# Mutating a minibinder against an Azospirillum response regulator

The target is a response regulator from an unclassified Azospirillum, possibly just one domain of it.

Target sequence: MKVLIVEDEALIALSWAQVVESLGHRVLGICASLPAARELTRREAPDVALVDLRLGGGRCGAKVDEYLNEAFGTTSLYVTANRDFAYRYGTRAIGFAEKPLSGDSQFAVVRFLTAWHEGRRPPVPPGVTLFGDAQEVMTEAARAEEVQ

Starting binder: SDEEEEAREVREYFLTQIFKAKAVHQELAKFADKAKDPKLAKALVTIISEKLQELKEQVLKDPNIHKEENIEKKFNILSEILQLLRELLKVIIQ

This is the structural model for those sequences.
Amino acid sequence: MKVLIVEDEALIALSWAQVVESLGHRVLGICASLPAARELTRREAPDVALVDLRLGGGRCGAKVDEYLNEAFGTTSLYVTANRDFAYRYGTRAIGFAEKPLSGDSQFAVVRFLTAWHEGRRPPVPPGVTLFGDAQEVMTEAARAEEVQ
Amino acid sequence: SDEEEEAREVREYFLTQIFKAKAVHQELAKFADKAKDPKLAKALVTIISEKLQELKEQVLKDPNIHKEENIEKKFNILSEILQLLRELLKVIIQ
């Protein structure tokens, strides 16, 4: 799984990169701007993006997310201390994870996104909220499993 | 004015991110001599220091820092610093 980290805080960005790599995935890079995101994705499309940009009320993160979705159909998850920002600017994402995140929560998020990318629909981790279309996919998966 | 307050808030935000990146940089720099490739690690330490100082100067000197295009320019430099910090970390923990 190829992951783009959209984050402007150095320690958080490095923490996500280590979690992603320790689970056997690739980090395409870390960026905090659309030009940087374009450069990092010039030769390879990300499968997944973790988006945590707060300056400008979340507009910078929304620009990157919109680009990744339109150019590649990238699955994004917002990471935020303010769920109102996710509802306002993150509607193209599958959902959001609420900060603060422990290391265990970061691993659970990446495992969930891995499963989602592979077509599996595991239980949503604590602190993660899915948006309407992604929530409907989870509801259908649960119903199909119950029938079997 | 509202514009002056916005510029001050944006400037303070970037100075905070620079300070946080500098703290990570200082911690990683302690391990440069112990890396498998200490010449590369020391070169990355120097380049990161130079880019942190460059970003700080641009943030302090830009009277229009609150304008969207200027915010994006500062974030682009910050993105370069974050990538270099990741490369330094990888060199240290190999």

All structures and binding effects here are computational predictions, not experimental measurements.

## Round 1

Q: What does p.Gln17Arg, in the binder's helix 1, do?

A: Predicted binding is stronger. Glutamine only grazes target Asp8 and Glu9, whereas arginine lies against both and forms a salt bridge with Asp8. Pairing with this acidic loop probably outweighs repulsion from nearby target Arg54. The variant becomes the reference, the design that mutations are made on and compared with until another beats it.

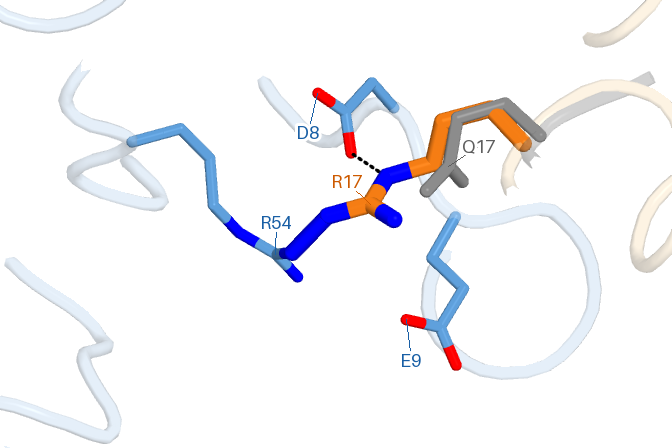
The p.Gln17Arg site with target Asp8, Glu9 and Arg54, showing the old side chain in gray, the new in orange and target residues in blue. Only one of the repeated predictions is pictured each time, with dashes for its possible hydrogen bonds; some don't hold up in repeat predictions, and the text doesn't count them.

## Round 2

Q: How does p.Leu85Lys, in helix 3, fare?

A: It comes out far behind in the prediction. Leucine sits at the fringe of target Ala10 and Leu14, and with lysine the binder cannot be placed reliably. A charge is probably costly beside this nonpolar patch, even where contact is light.

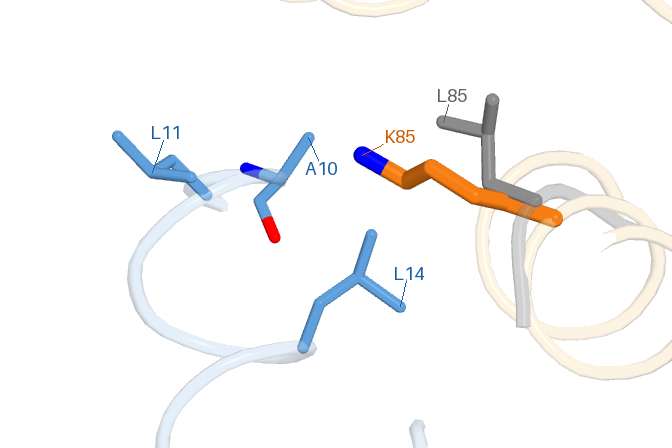
The p.Leu85Lys variant, overlaid on the earlier pose, near target Ala10, Leu11 and Leu14.

## Round 3

Q: What follows from p.Leu89Ile, further along helix 3?

A: The modelled interaction gets weaker. Leucine rests on target Leu14 and Gln18, but isoleucine reaches only Leu14. Binder Leu85 picks up target Leu14, while binder Val24 and Asn76 lose target Ala10 and Pro35, respectively. These side chains are equally large and oily, so shape seems to matter.

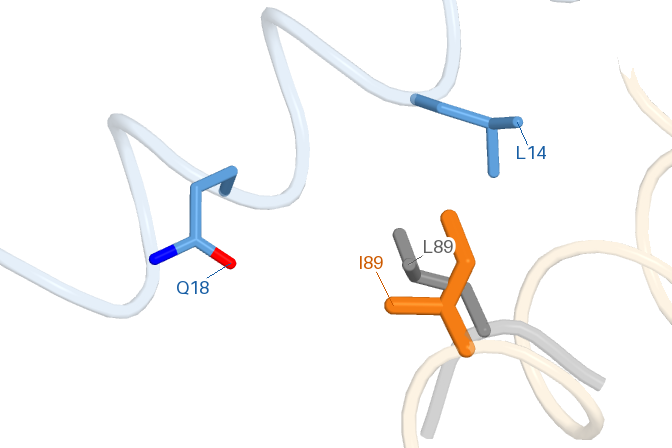
The p.Leu89Ile site with target Leu14 and Gln18.

## Round 4

Q: What is the effect of p.Leu82Gly, in helix 3?

A: It is predicted to be very harmful. Leucine nestles against target Asp8, Ala10 and Ile30, and the glycine variant has no dependable bound arrangement. Removing the side chain likely leaves a central gap, and glycine may also loosen the helix.

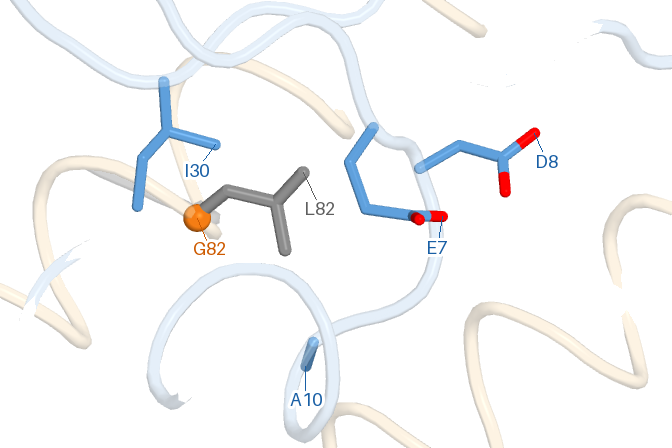
The p.Leu82Gly variant, overlaid on the earlier pose, near target Asp8, Ala10 and Ile30.

## Round 5

Q: How does p.Arg17Phe/p.Glu68Arg/p.Asn76Phe/p.Leu82Val, spanning helices 1 and 3, compare?

A: Predicted binding is much weaker, and the binder's placement is uncertain. The mutations remove the side chains that form salt bridges with target Asp8 and Lys63 and a hydrogen bond with target Ser33. They also shorten the central leucine. Any of these changes could contribute.

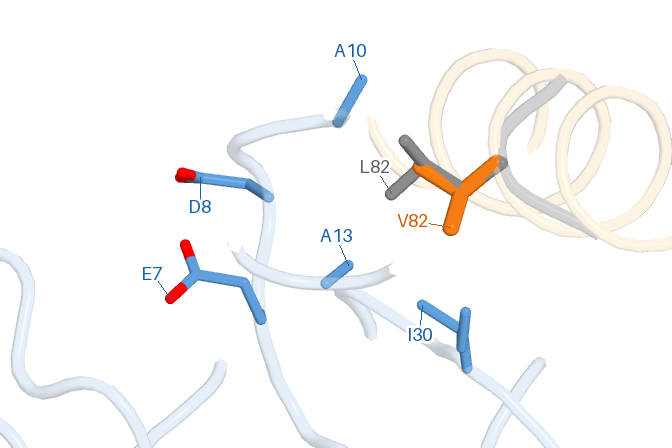
The p.Leu82Val site, overlaid on the earlier pose, near target Asp8, Ala10 and Ile30.

## Round 6

Q: What happens with p.Gln83Ile, in helix 3?

A: The modelled interaction gets much weaker. The reference's glutamine leans on target Leu40, while isoleucine merely brushes target Ile30. Binder Leu89 also loses target Leu14. A short side chain that branches near the backbone may fit poorly here.

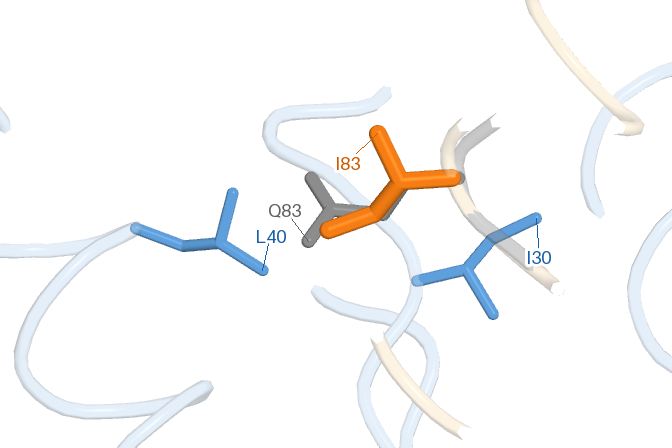
The p.Gln83Ile site with target Ile30 and Leu40.

## Round 7

Q: Where does p.Arg86Ile, in helix 3, leave the design?

A: It comes out far behind in the prediction. Arginine stretches over target Leu14, Val27 and Ile30, forming a salt bridge with Glu21 and a hydrogen bond to the Val27 backbone. With isoleucine, no convincing complex emerges. It is probably too small to cover this surface, and it cannot make either polar link.

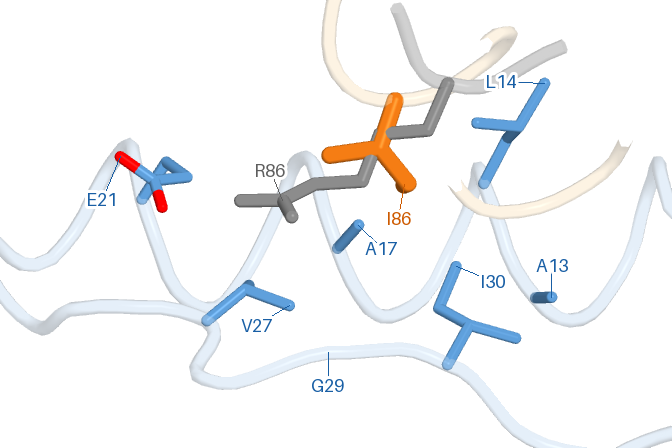
The p.Arg86Ile site with target Leu14, Glu21, Val27 and Ile30.

## Round 8

Q: What does p.Glu68Asp/p.Phe75Ile/p.Leu78Gln/p.Ile93Ala, all in helix 3, do?

A: The set is predicted to be very harmful. Binder position 68 trades its salt bridge with target Lys63 for a backbone hydrogen bond to target Arg59. Binder Ile75 keeps target Ala32 and adds Ser33, Gly56 and Arg59, but leaves Asp8. Binder Gln78 only skims target Asp8 and Ala32, and binder Ala93 loses a faint contact with target Gln18.

Binder Tyr13 and Gln83 gain hydrogen bonds to the target's backbone, so new contacts alone guarantee nothing. Poorer packing around target Asp8 may contribute, but no single mutation can be blamed.

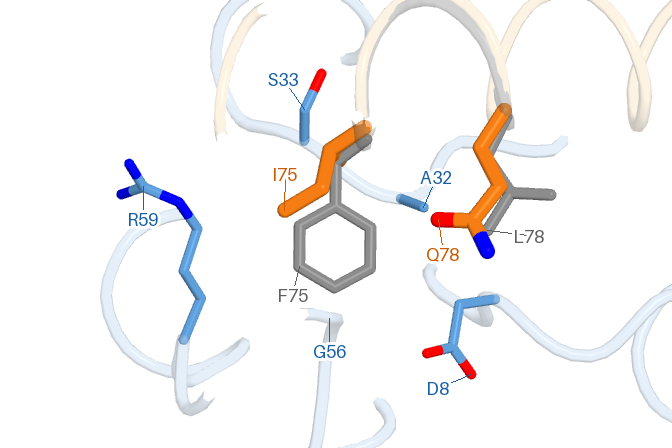
The p.Phe75Ile/p.Leu78Gln sites with target Asp8, Ala32, Ser33, Gly56 and Arg59.

## Round 9

Q: How does p.Lys20Ile, in helix 1, fare?

A: It is predicted to be harmless, with no clear gain, so the reference stays. Isoleucine still touches target Glu9 but gives up lysine's salt bridge. Meanwhile, binder Gln83 gains contact with target Gly29 and a hydrogen bond to the Ile30 backbone. The salt bridge appears dispensable, or its loss is offset.

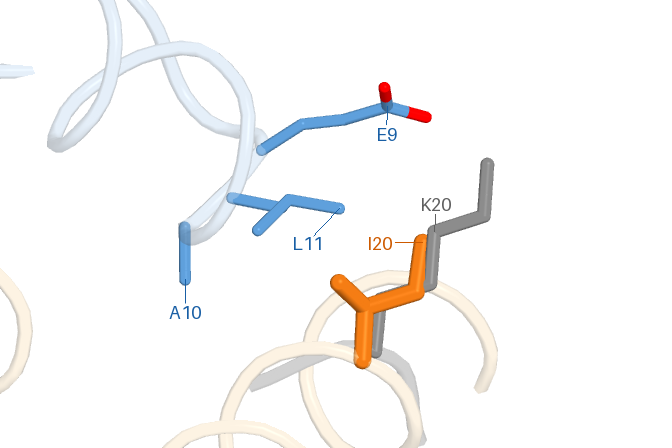
The p.Lys20Ile site with target Glu9, Ala10 and Leu11.

## Round 10

Q: What follows from p.Thr16Asp/p.Lys20Gly/p.Asn76Glu/p.Arg86Trp, in helices 1 and 3?

A: The variant comes out ahead in the prediction and becomes the reference. Binder Trp86 forgoes arginine's salt bridge and hydrogen bond, but spreads over target Leu14, Ala17, Gln18, Glu21, Val27 and Ile30. Binder Gly20 loses the salt bridge to target Glu9, which binder Arg17 now supplies. Binder Glu76 stays on target Pro35 without asparagine's hydrogen bond to Ser33, and position 16 still makes no lasting contact.

Binder Leu85 also settles on target Leu14, and binder Gln83 bonds to the target's Ile30 backbone. The broad tryptophan ring is a plausible source of the gain, although this round cannot separate the mutations.

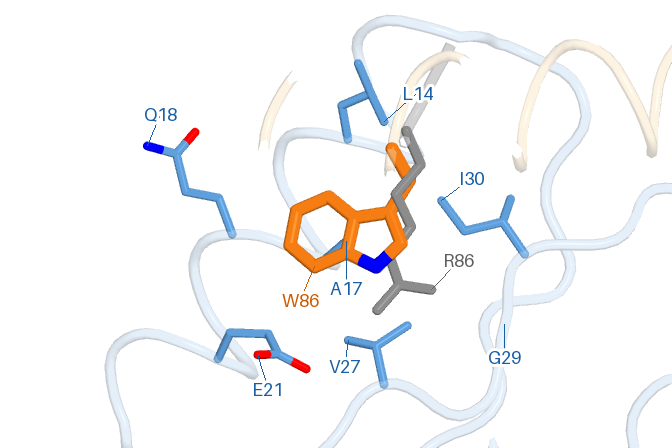
The p.Arg86Trp site with target Leu14, Ala17, Gln18, Glu21, Val27 and Ile30.

## Round 11

Q: What is the effect of p.Glu72Asp, in helix 3?

A: Predicted binding is about the same, and the reference is kept. The shorter acid leaves target Pro35 and forms a salt bridge with target Arg59, apparently an even trade.

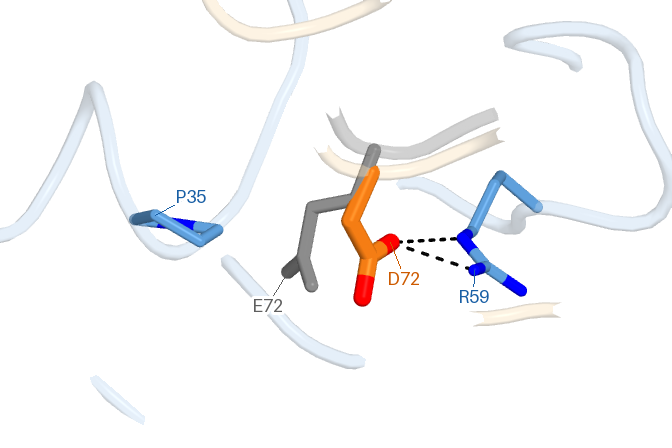
The p.Glu72Asp site with target Pro35 and Arg59.

## Round 12

Q: How does p.Tyr13Met/p.Leu78Ser/p.Gln83Tyr/p.Leu85Val, in helices 1 and 3, compare?

A: The modelled interaction gets much weaker. Binder Met13 loses tyrosine's hydrogen bonds to target Asp8 and the Gly56 backbone, and binder Ser78 loses a light touch on target Asp8. Binder Tyr83 lacks the hydrogen bond to target Ile30, although binder Val85 still meets target Leu14.

In addition, binder Asp16 comes near the like-charged target Glu9, and binder Trp86 slips off target Gln18. These setbacks may add up, but their shares are unknown.

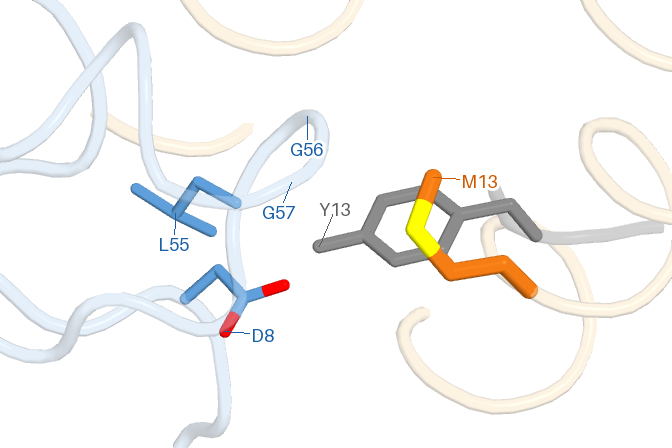
The p.Tyr13Met site with target Asp8, Leu55, Gly56 and Gly57.

## Round 13

Q: What happens with p.Trp86Lys, in helix 3?

A: Predicted binding is much weaker. Lysine retains target Val27 and Ile30 but leaves Leu14, Ala17, Gln18 and Glu21, and binder Glu72 loses target Pro35. Together with the arginine and isoleucine results, this suggests that the site needs a large side chain with a flat end. Positive charge alone does not seem enough.

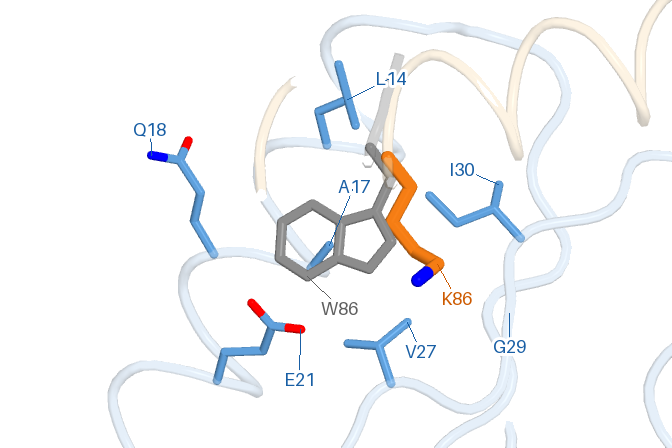
The p.Trp86Lys site with target Leu14, Ala17, Gln18, Glu21, Val27 and Ile30.

## Round 14

Q: What does p.Leu28Phe, in helix 1, do?

A: The modelled interaction is essentially unchanged, so the mutation is not kept. Phenylalanine presses on target Leu14, which leucine hardly reaches, but binder Val24 loses target Ala10. The two effects may cancel.

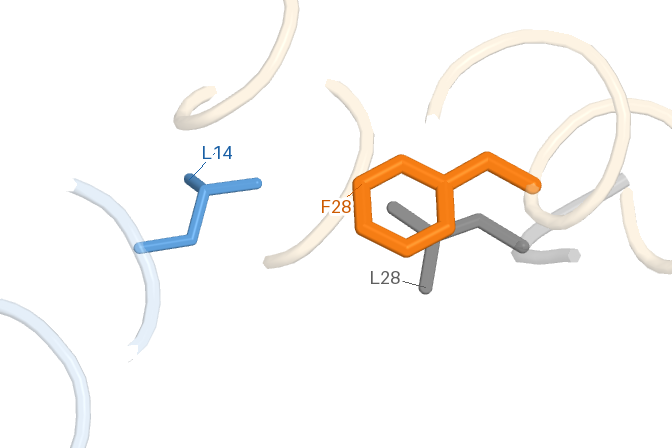
The p.Leu28Phe site with target Leu14.

## Round 15

Q: How does p.Val24Phe/p.Glu72Gly/p.Ser79Ile/p.Leu85Ile, in helices 1 and 3, fare?

A: It comes out far behind in the prediction, with no trustworthy binding arrangement. In the reference, binder Val24 meets target Ala10 and Leu11, and binder Ser79 bonds to the target's Ala32 backbone. Larger side chains could crowd both spots, and isoleucine has no hydroxyl for that bond. The other mutations alter residues resting on target Pro35 and Leu14, so the cause remains open.

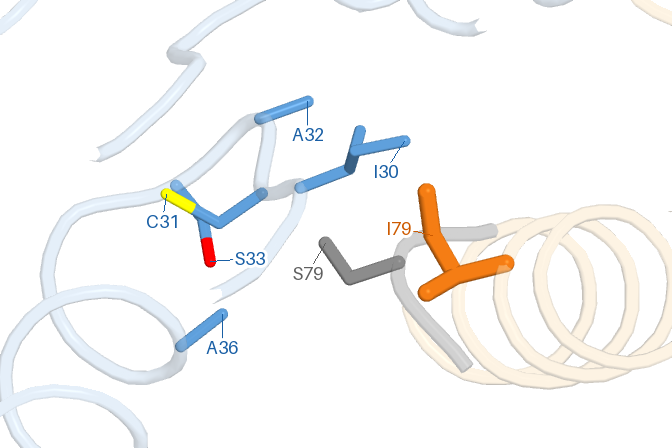
The p.Ser79Ile site with target Ile30, Cys31, Ala32 and Ser33.

## Round 16

Q: What follows from p.Gln83Met, in helix 3?

A: It is predicted to be harmless, though no better, and the reference stands. Methionine replaces the hydrogen bond to the target's Ile30 backbone with packing against Gly29, Ile30 and Leu40. Given the isoleucine result, a long, flexible side chain seems to matter more than polarity.

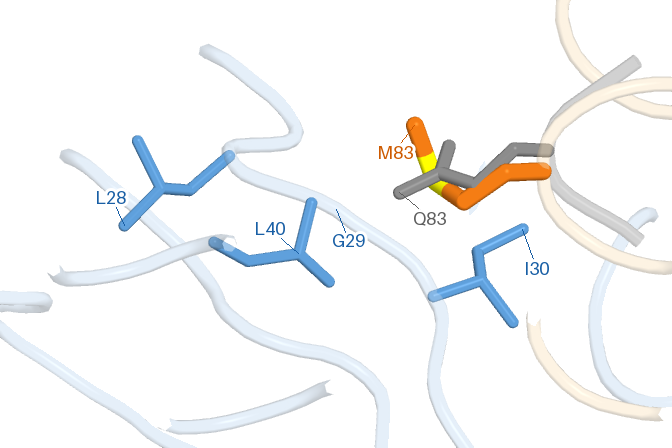
The p.Gln83Met site with target Gly29, Ile30 and Leu40.

## Round 17

Q: What is the effect of p.Tyr13Glu, in helix 1?

A: It comes out level in the prediction and is not adopted. Glutamate gives up hydrogen bonds to target Asp8 and Gly56, but lies against Gly56 and bonds to the Gly57 backbone. Binder Ile71 gains target Gly57, while binder Arg17 loses its salt bridge to target Glu9. This glycine-rich loop seems to accept different polar partners.

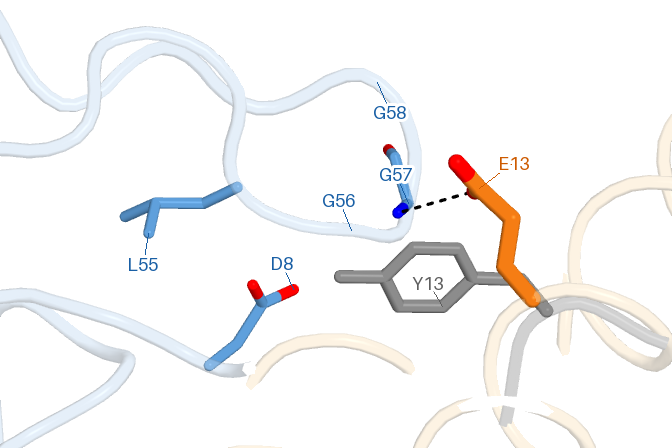
The p.Tyr13Glu site with target Asp8, Gly56 and Gly57.

## Round 18

Q: How does p.Glu68Leu/p.Glu76Ile/p.Gln83Phe/p.Ile93Asn, all in helix 3, compare?

A: Predicted binding is weaker. Binder Phe83 loses the hydrogen bond to target Ile30 and, unlike methionine, offers little packing in return. Position 68 remains out of steady contact, 76 stays on target Pro35, and 93 still grazes target Gln18. Position 83 is therefore a suspect, though phenylalanine is not tested alone.

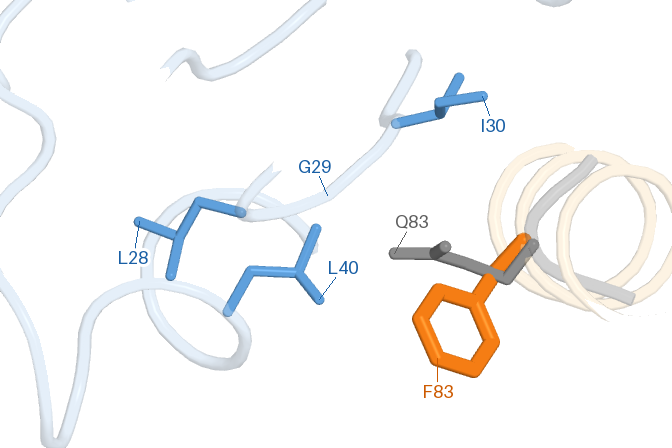
The p.Gln83Phe site with target Gly29, Ile30 and Leu40.

## The final design

The best design is the round 10 variant, carrying p.Thr16Asp/p.Gln17Arg/p.Lys20Gly/p.Asn76Glu/p.Arg86Trp. Its predicted binding is much stronger than the starting binder's, and its interface is modelled with confidence.

Final sequence: SDEEEEAREVREYFLDRIFGAKAVHQELAKFADKAKDPKLAKALVTIISEKLQELKEQVLKDPNIHKEENIEKKFEILSEILQLLWELLKVIIQ

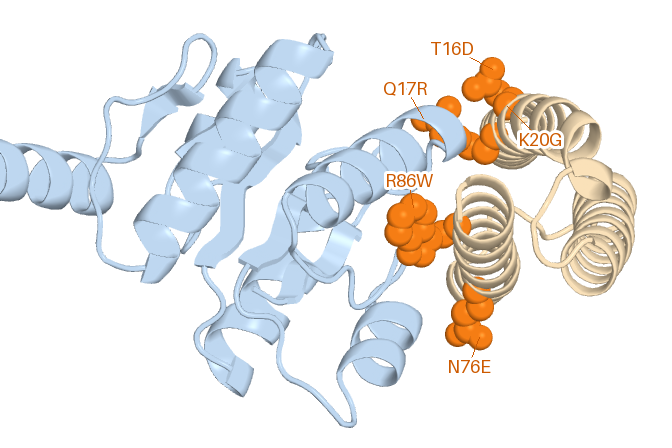
The final complex, with the target in pale blue, the binder in pale orange and side chains that differ from the start as orange spheres.

## What the target wants from a binder

The predictions favor a close-fitting, largely nonpolar face on binder helix 3. Leu82 covers target Asp8, Ala10 and Ile30, while Leu85 and Leu89 meet target Leu14. Position 86 favors a large side chain, such as tryptophan, spanning the surface from target Leu14 to Ile30. On helix 1, Arg17 suits the target's acidic Asp8 and Glu9.

Binder position 83 favors flexible glutamine or methionine, and 13 accepts tyrosine or glutamate bonding to the target's glycine-rich loop. Binder Val24, Phe75 and Ser79 also contribute contacts, but none is tested alone. Positions 20, 28 and 72 tolerate the single substitutions tried.

The predictions argue against glycine at binder position 82, lysine at 85 or 86, and isoleucine at 83, 86 or 89. Across this surface, they favor side chains whose reach and shape fit the site over those that are merely oily or charged.